Interviewer: The target is a PBP domain-containing protein: MENSNKTLKHTMARFLVLLLILLTAPQARAQDTLTAIAHQNGAPAALSFNELQSVLLGEKQRWSNGTKVVIALIKTNNTLGATICKVVFEMKPDELNKHWLALVFQGKASAPYFFNSVAELEDFISQNPGSIGITNKAVSTPNVRTVTIDRKDTI

The starting minibinder is: NPGSVEIYSKDELKERVRKAAEFLIAMQGGTIEQLKEQEKRLEDEIRKLYESDEDDSEESKRERKENIRLGKKFAREFFKEAMKEAAEAAQ

Predicted structure:
Amino acid sequence: MENSNKTLKHTMARFLVLLLILLTAPQARAQDTLTAIAHQNGAPAALSFNELQSVLLGEKQRWSNGTKVVIALIKTNNTLGATICKVVFEMKPDELNKHWLALVFQGKASAPYFFNSVAELEDFISQNPGSIGITNKAVSTPNVRTVTIDRKDTI
Amino acid sequence: NPGSVEIYSKDELKERVRKAAEFLIAMQGGTIEQLKEQEKRLEDEIRKLYESDEDDSEESKRERKENIRLGKKFAREFFKEAMKEAAEAAQ
């Protein structure tokens, strides 16, 4: 009798501890969380939001260490790409595309590289010094680091 | 001169149109319908760049019209080749 009651109390206590752990677990990275990522050689470890916009709009050709800026973006006809347009560029997808078309035609900047997925974009960044892009997933590749924006790990 | 768009030589214009066409194809190209849309977008951008120029001299107007005409011609040529390649790849 007493051993059964004690066992039940231990089971209930373990359940309550597991529930508390679940309630305090850090939130997993969500697809609506954007981060700037870059090759470890080129971009600085931190940028302001305005500096990030300027770089990704082609207004900066070289990093301060002389490395060429290489821009990697998700295609703007993708849901993630449209979210990046709204959040990072504060533009509609068509407006961003027209911005870049005008710059490329006038020879004022090198075009971004476009990708269908963040996995392809991260892989490109891992292999290309000077590259920078936007993702919604945690970095999982060597040579790629998160760029802090306005002193935060997320945008 | 701020607000003026440069008048390109024929060779320079062709190169700039080529780079712009390659950008549009890389961004969203693939199907014949997508390529037709991107050609129209490039022709519209070329027209808008020169039509927004503030220089009203008769010589400047004629040069801008010639650059628009040649730019549209080159755009059609590049996208004609791209559509031909897309059609062959679809076989």

All structures and binding outcomes here are computed predictions, not measurements.

In the first trial, how would you characterise the binder mutation Glu45→Tyr?

Designer: Predicted binding improves. From the binder's second helix, glutamate meets only target Leu101. Tyrosine also covers target Ala102 and Phe105 and hydrogen-bonds to Gln106, so its ring seems to suit this largely nonpolar helical surface. This variant becomes the parent sequence, the basis for comparison.

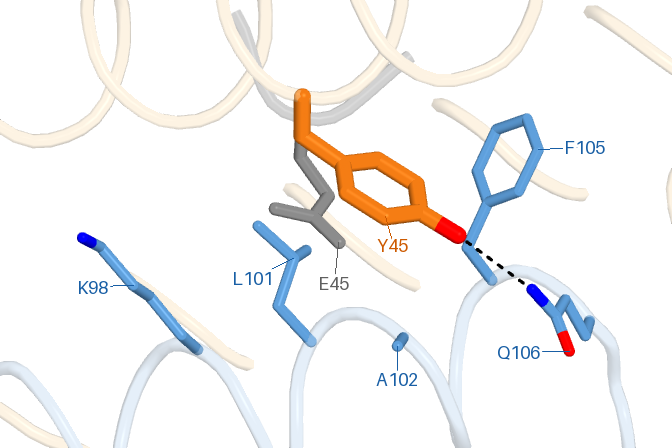
Glu45→Tyr near target Leu101, Ala102, Phe105 and Gln106, with the old side chain gray, the new one orange and target residues blue. The close-ups each come from a single predicted structure, whose polar contacts are dashed; the description keeps to bonds found in a majority of the models.

Interviewer: Does Tyr45→Gly sacrifice binding strength?

Designer: Yes, a great deal of predicted strength. Glycine only grazes target Leu101, giving up the ring's contacts and the hydrogen bond, and its flexibility may also weaken the binder's helix. Tyr45 stays.

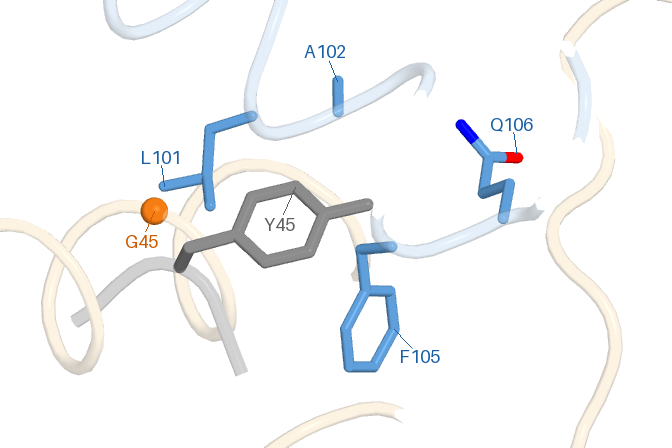
Tyr45→Gly beside target Leu101, Ala102, Phe105 and Gln106.

Interviewer: True or false: Ser9→Thr + Tyr45→Glu would outperform the parent sequence.

Designer: False, it is predicted to underperform badly. Binder position 9, in a loop, makes no lasting target contact with either residue, while glutamate at 45 again reaches only target Leu101. Losing the ring is the likelier cause, given the first trial.

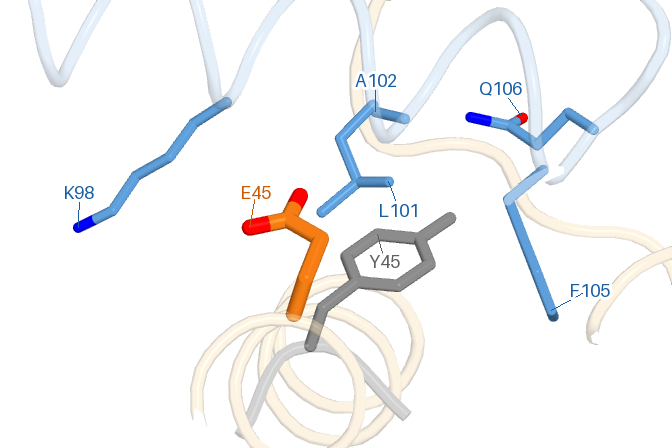
Tyr45→Glu with target Lys98, Leu101, Phe105 and Gln106.

Interviewer: Which better describes the Tyr45→Phe variant: a stronger binder than the parent sequence, or a weaker one?

Designer: Neither; modelled binding is about equivalent. Phenylalanine still covers target Leu101, Ala102 and Phe105 but lacks the hydroxyl that bonds to Gln106. That suggests the ring matters more than the hydrogen bond. The parent sequence keeps tyrosine.

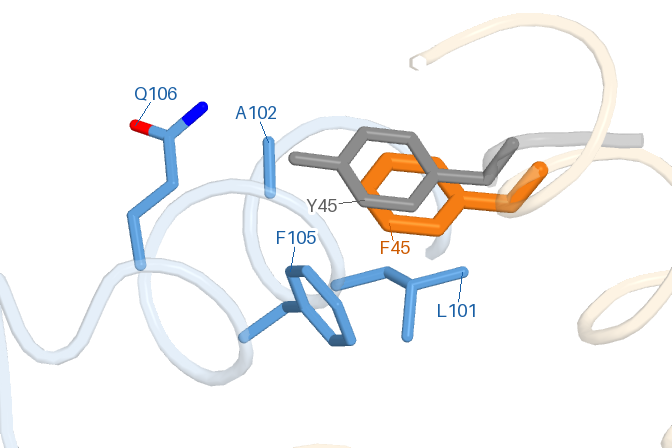
Tyr45→Phe near target Leu101, Ala102, Phe105 and Gln106.

Interviewer: Hypothetically, would Ala20→Ser + Ile46→Leu make binding worse or better?

Designer: Neither, by prediction. Serine in the binder's first helix only brushes target Leu101, Val104 and Phe105, as alanine does. Leucine in the second helix rests more fully against target Phe105 than isoleucine. Both mutations are conservative, and neither is kept.

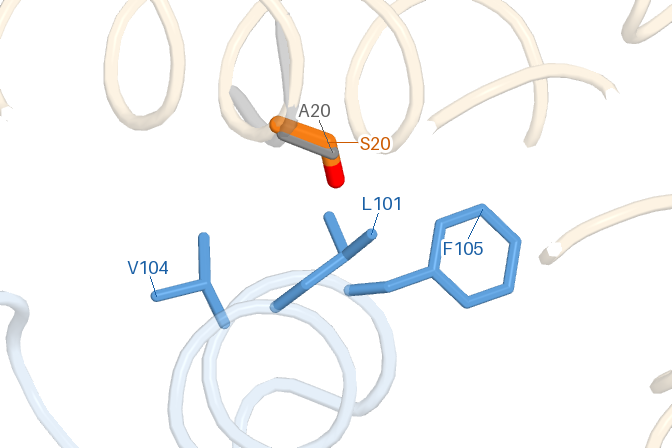
Ala20→Ser beside target Leu101, Val104 and Phe105.

Interviewer: Characterise the binding outcome of Arg16→Gln + Arg41→Val.

Designer: Predicted binding is essentially unchanged. In the binder's first helix, Arg16 hydrogen-bonds to the target backbone at Phe105 and Gln106; glutamine does so at Val104 and Phe105. In the second helix, valine gives up Arg41's salt bridge to target Asp94. That bridge may be dispensable, though a new bond from binder Tyr8 to the target backbone could compensate. The parent sequence stands.

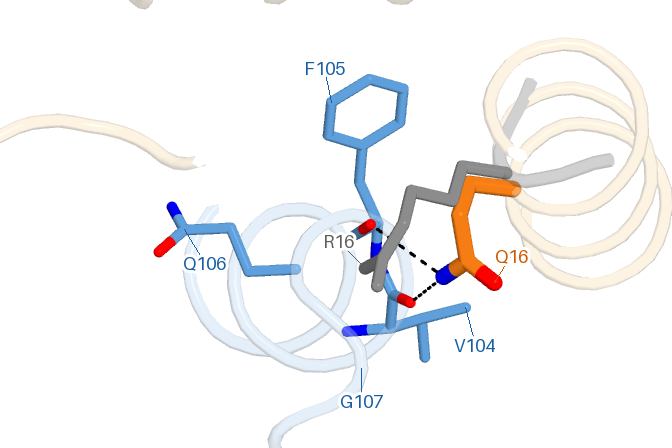
Arg16→Gln with target Val104, Phe105 and Gln106.

Interviewer: Does Ala20→Asn sacrifice binding strength?

Designer: Yes, predicted strength falls. Asparagine presses against target Val104 and Phe105, which alanine only skims, but binder Phe23 loses contact with target Leu101 and Val104. A larger polar group may disturb this nonpolar patch, and Ala20 stays.

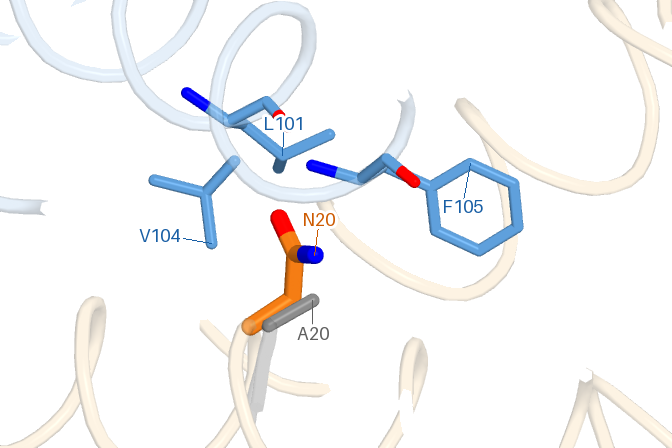
Ala20→Asn near target Leu101, Val104 and Phe105.

Interviewer: True or false: Tyr45→Leu would outperform the parent sequence.

Designer: False, it is expected to underperform. Leucine still reaches target Leu101, Ala102 and Phe105, but the Gln106 bond goes, and binder Met27 loses contact with target Thr76 and Leu96. Since phenylalanine manages without that bond, a flat ring probably fits better than a branched chain.

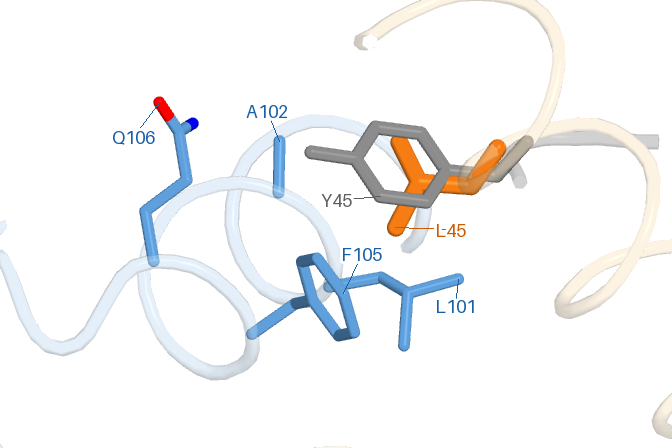
Tyr45→Leu beside target Leu101, Ala102, Phe105 and Gln106.

Interviewer: Is the Met27→Ala variant a stronger binder than the parent sequence, or a weaker one?

Designer: A stronger one, as modelled. Methionine, in the binder's first helix, touches target Thr76, Leu96, Asn97 and Phe114. Alanine keeps the Phe114 contact and the backbone bond to Thr76, and its backbone gains another bond to that loop residue. Binder Gln28 also meets target Asn97. Less bulk may let the helix settle against the loop. Ala27 joins the parent sequence.

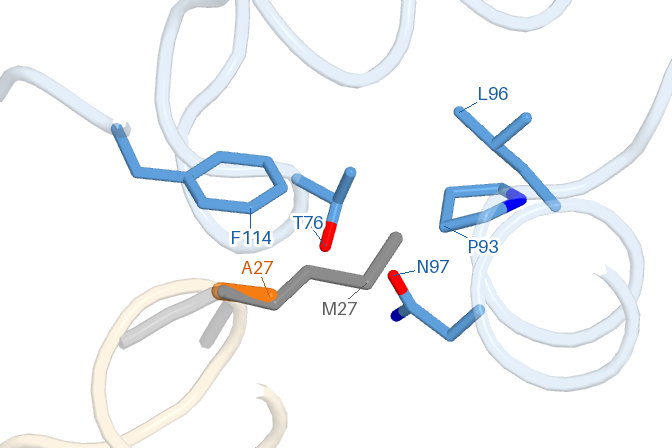
Met27→Ala with target Thr76, Leu96, Asn97 and Phe114.

Interviewer: Would Leu24→Phe make binding worse or better?

Designer: Worse, in the prediction. Either residue reaches target Leu101 from the first helix, but with phenylalanine, binder Ala20, Phe23 and Gln28 lose their respective contacts with target Phe105, Pro112 and Thr76. The ring may nudge its neighbours out of place. Leu24 stays.

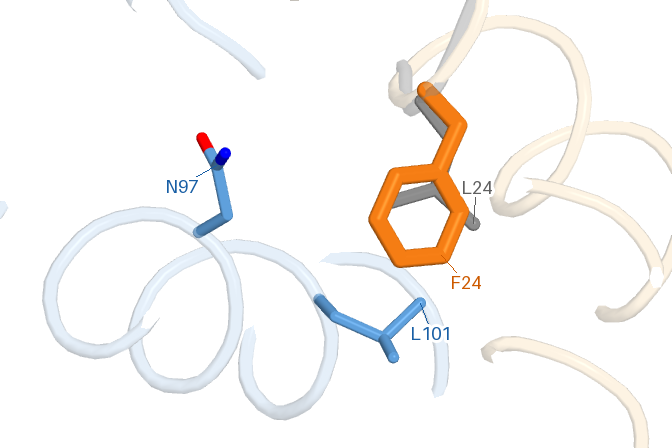
Leu24→Phe near target Asn97 and Leu101.

Interviewer: How would you characterise Arg41→Lys?

Designer: Computed binding is about the same. Lysine preserves the positive charge and the salt bridge to target Asp94. Binder Gln28 and Gly29 lose hydrogen bonds to target Thr76 and Asn77, at no apparent cost. The mutation is not carried forward.

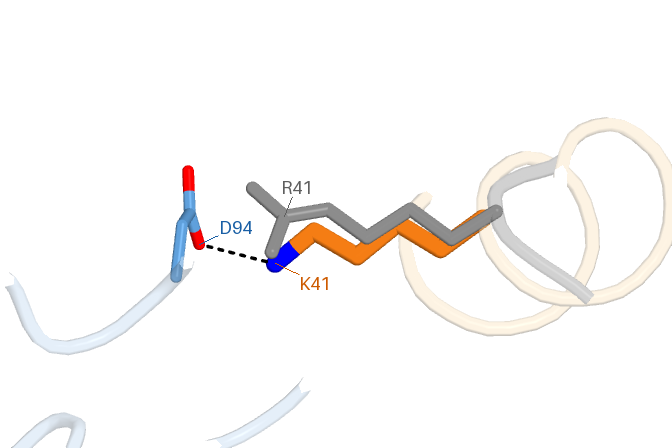
Arg41→Lys beside target Asp94.

Interviewer: Does Arg41→Glu + Tyr45→Glu sacrifice binding strength?

Designer: No, predicted strength is roughly preserved. The bridge to target Asp94 goes, as do the ring's contacts with target Ala102 and Phe105, while binder Leu42 and Ile46 pick up target Leu101 and Phe105. The contacts don't explain why losing tyrosine is tolerated here when it is so costly earlier. The parent sequence is unchanged.

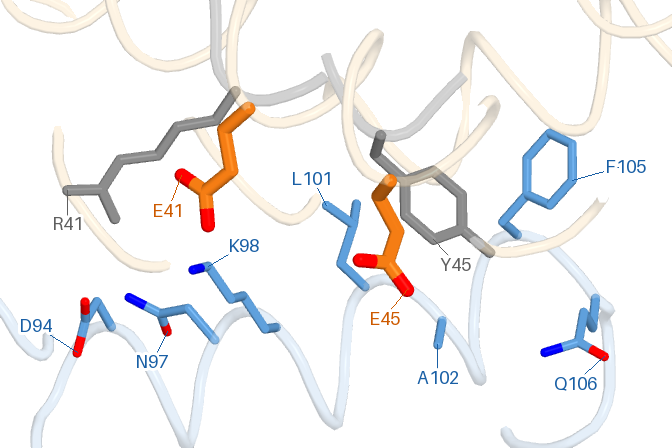
Arg41→Glu + Tyr45→Glu with target Asp94, Lys98, Leu101 and Phe105.

Interviewer: True or false: Ala27→Glu would outperform the parent sequence.

Designer: False, the two are predicted to tie. Glutamate trades alanine's backbone bonding for hydrogen bonds to target Thr76 and Asn97, and still touches Phe114. A longer side chain seems acceptable here if it can engage these polar neighbours. Ala27 remains.

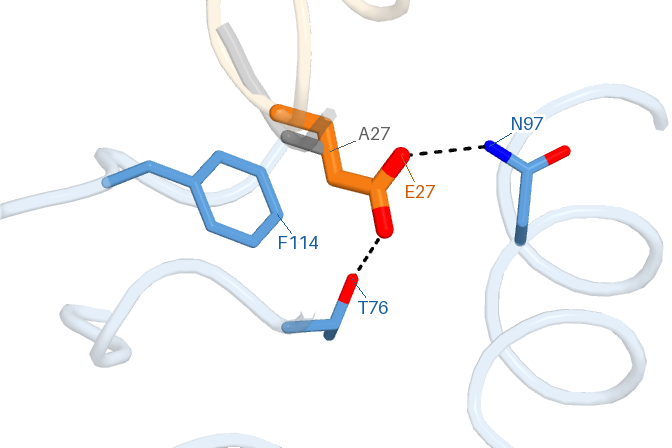
Ala27→Glu near target Thr76, Asn97 and Phe114.

Interviewer: Which better describes Arg41→Glu + Leu49→Tyr: a stronger binder or a weaker one?

Designer: A stronger binder, by prediction. In the binder's second helix, Leu49 touches target Phe105, and tyrosine extends that contact to Gln106. Binder Ile46 also meets Phe105. Glu41 loses the bridge to target Asp94 and lies loosely by target Lys98 and Leu101. Broader coverage or a favorable charge near Lys98 could help, but neither mutation is tested alone. Both enter the parent sequence.

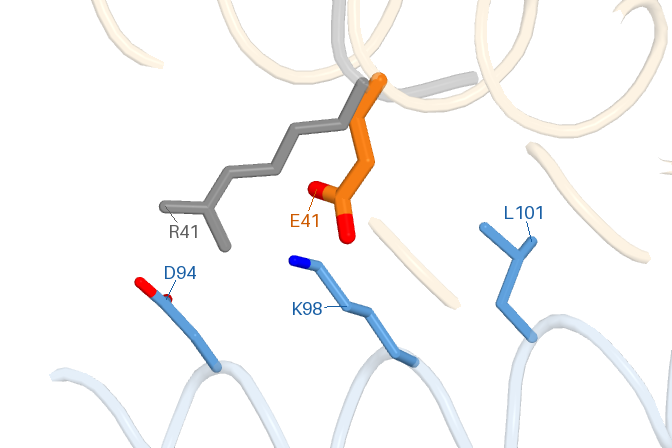
Arg41→Glu beside target Asp94, Lys98 and Leu101.

Interviewer: Hypothetically, would Ala20→Arg + Tyr45→Leu make binding worse or better?

Designer: Far worse, as predicted. Both original residues touch target Phe105, but the variant cannot be placed reliably, so its contacts are unknown. Leucine at 45 is unfavorable in an earlier trial, and arginine may crowd the space alanine occupies. Neither is kept.

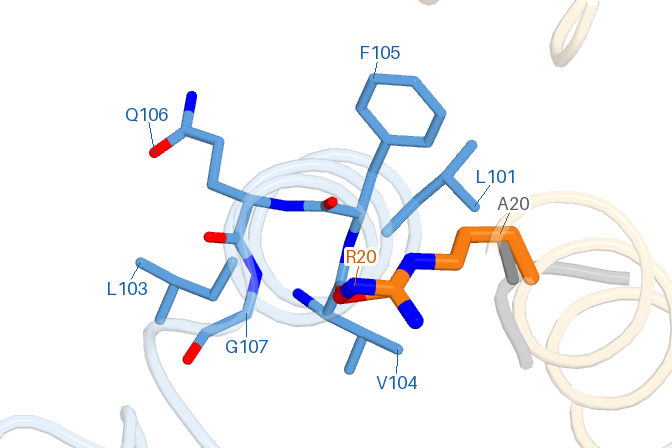
Ala20→Arg with target Leu101, Val104 and Phe105.

Interviewer: Characterise the binding outcome of Ala27→Leu.

Designer: Modelled binding is impaired. Leucine lies against target Asn97 and Phe114 but loses alanine's bonds to Thr76, and binder Gln28 lets go of target Asn77 and Asn97. As with methionine, nonpolar bulk seems a poor match beside this loop. Alanine stays.

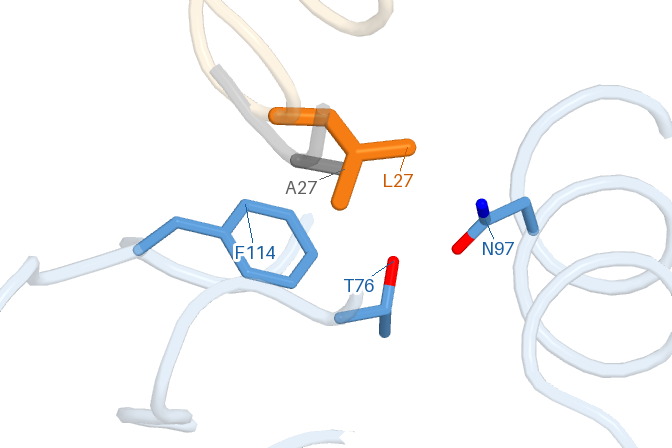
Ala27→Leu near target Thr76, Asn97 and Phe114.

Interviewer: Does Arg16→Val sacrifice binding strength?

Designer: No, expected strength is about the same. Valine still touches target Phe105 but cannot make arginine's hydrogen bonds to the target backbone. Binder Tyr8 gains one to the backbone of Phe105, which may compensate. Arg16 is retained.

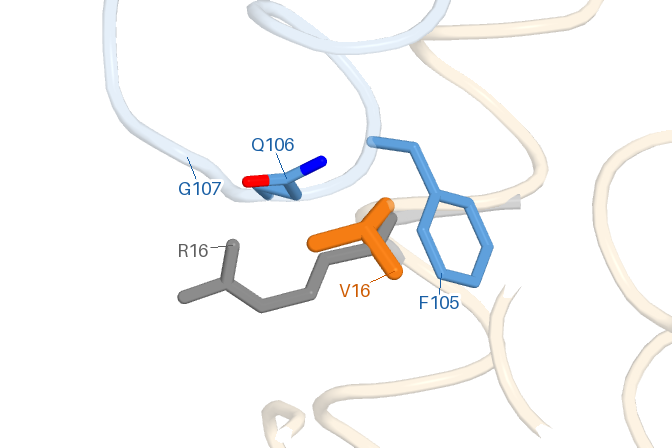
Arg16→Val beside target Phe105, Gln106 and Gly107.

Interviewer: Which design ranks best overall?

Designer: The one carrying Met27→Ala + Arg41→Glu + Glu45→Tyr + Leu49→Tyr. It is predicted to bind far better than the start, with a confidently modelled interface.

Its sequence is: NPGSVEIYSKDELKERVRKAAEFLIAAQGGTIEQLKEQEKELEDYIRKYYESDEDDSEESKRERKENIRLGKKFAREFFKEAMKEAAEAAQ

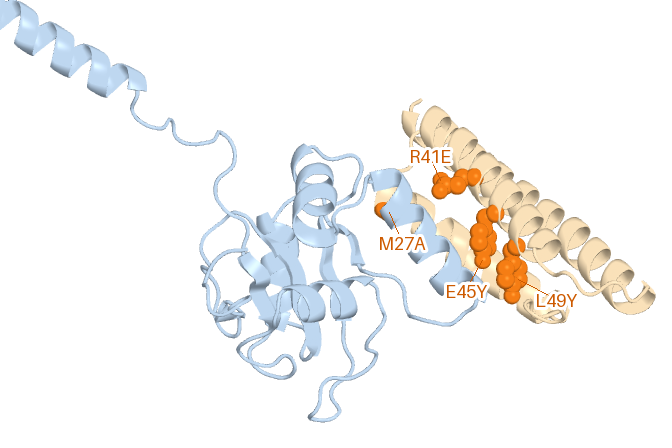
The final complex, with the target pale blue, the binder pale orange and side chains that differ from the start as orange spheres.

Interviewer: What does this target want from a binder?

Designer: The predictions favor nonpolar coverage of the target helix bearing Leu101 and Phe105. Binder Tyr8, Leu13, Arg16, Ala20, Tyr45, Ile46 and Tyr49 surround Phe105, while binder Phe23, Leu24 and Tyr45 cover Leu101.

On the binder, they favor an aromatic ring at 45, a small residue at 20, leucine at 24, and alanine or glutamate at 27, where it can bond to target Thr76. Tyrosine at 49 is favored together with glutamate at 41, and neither Arg16 nor Arg41 appears essential.

They disfavor asparagine and probably arginine at 20, phenylalanine at 24, and methionine or leucine at 27. At 45 they disfavor glycine, leucine and glutamate, although glutamate is tolerated in one variant that also carries Ala27 and Glu41.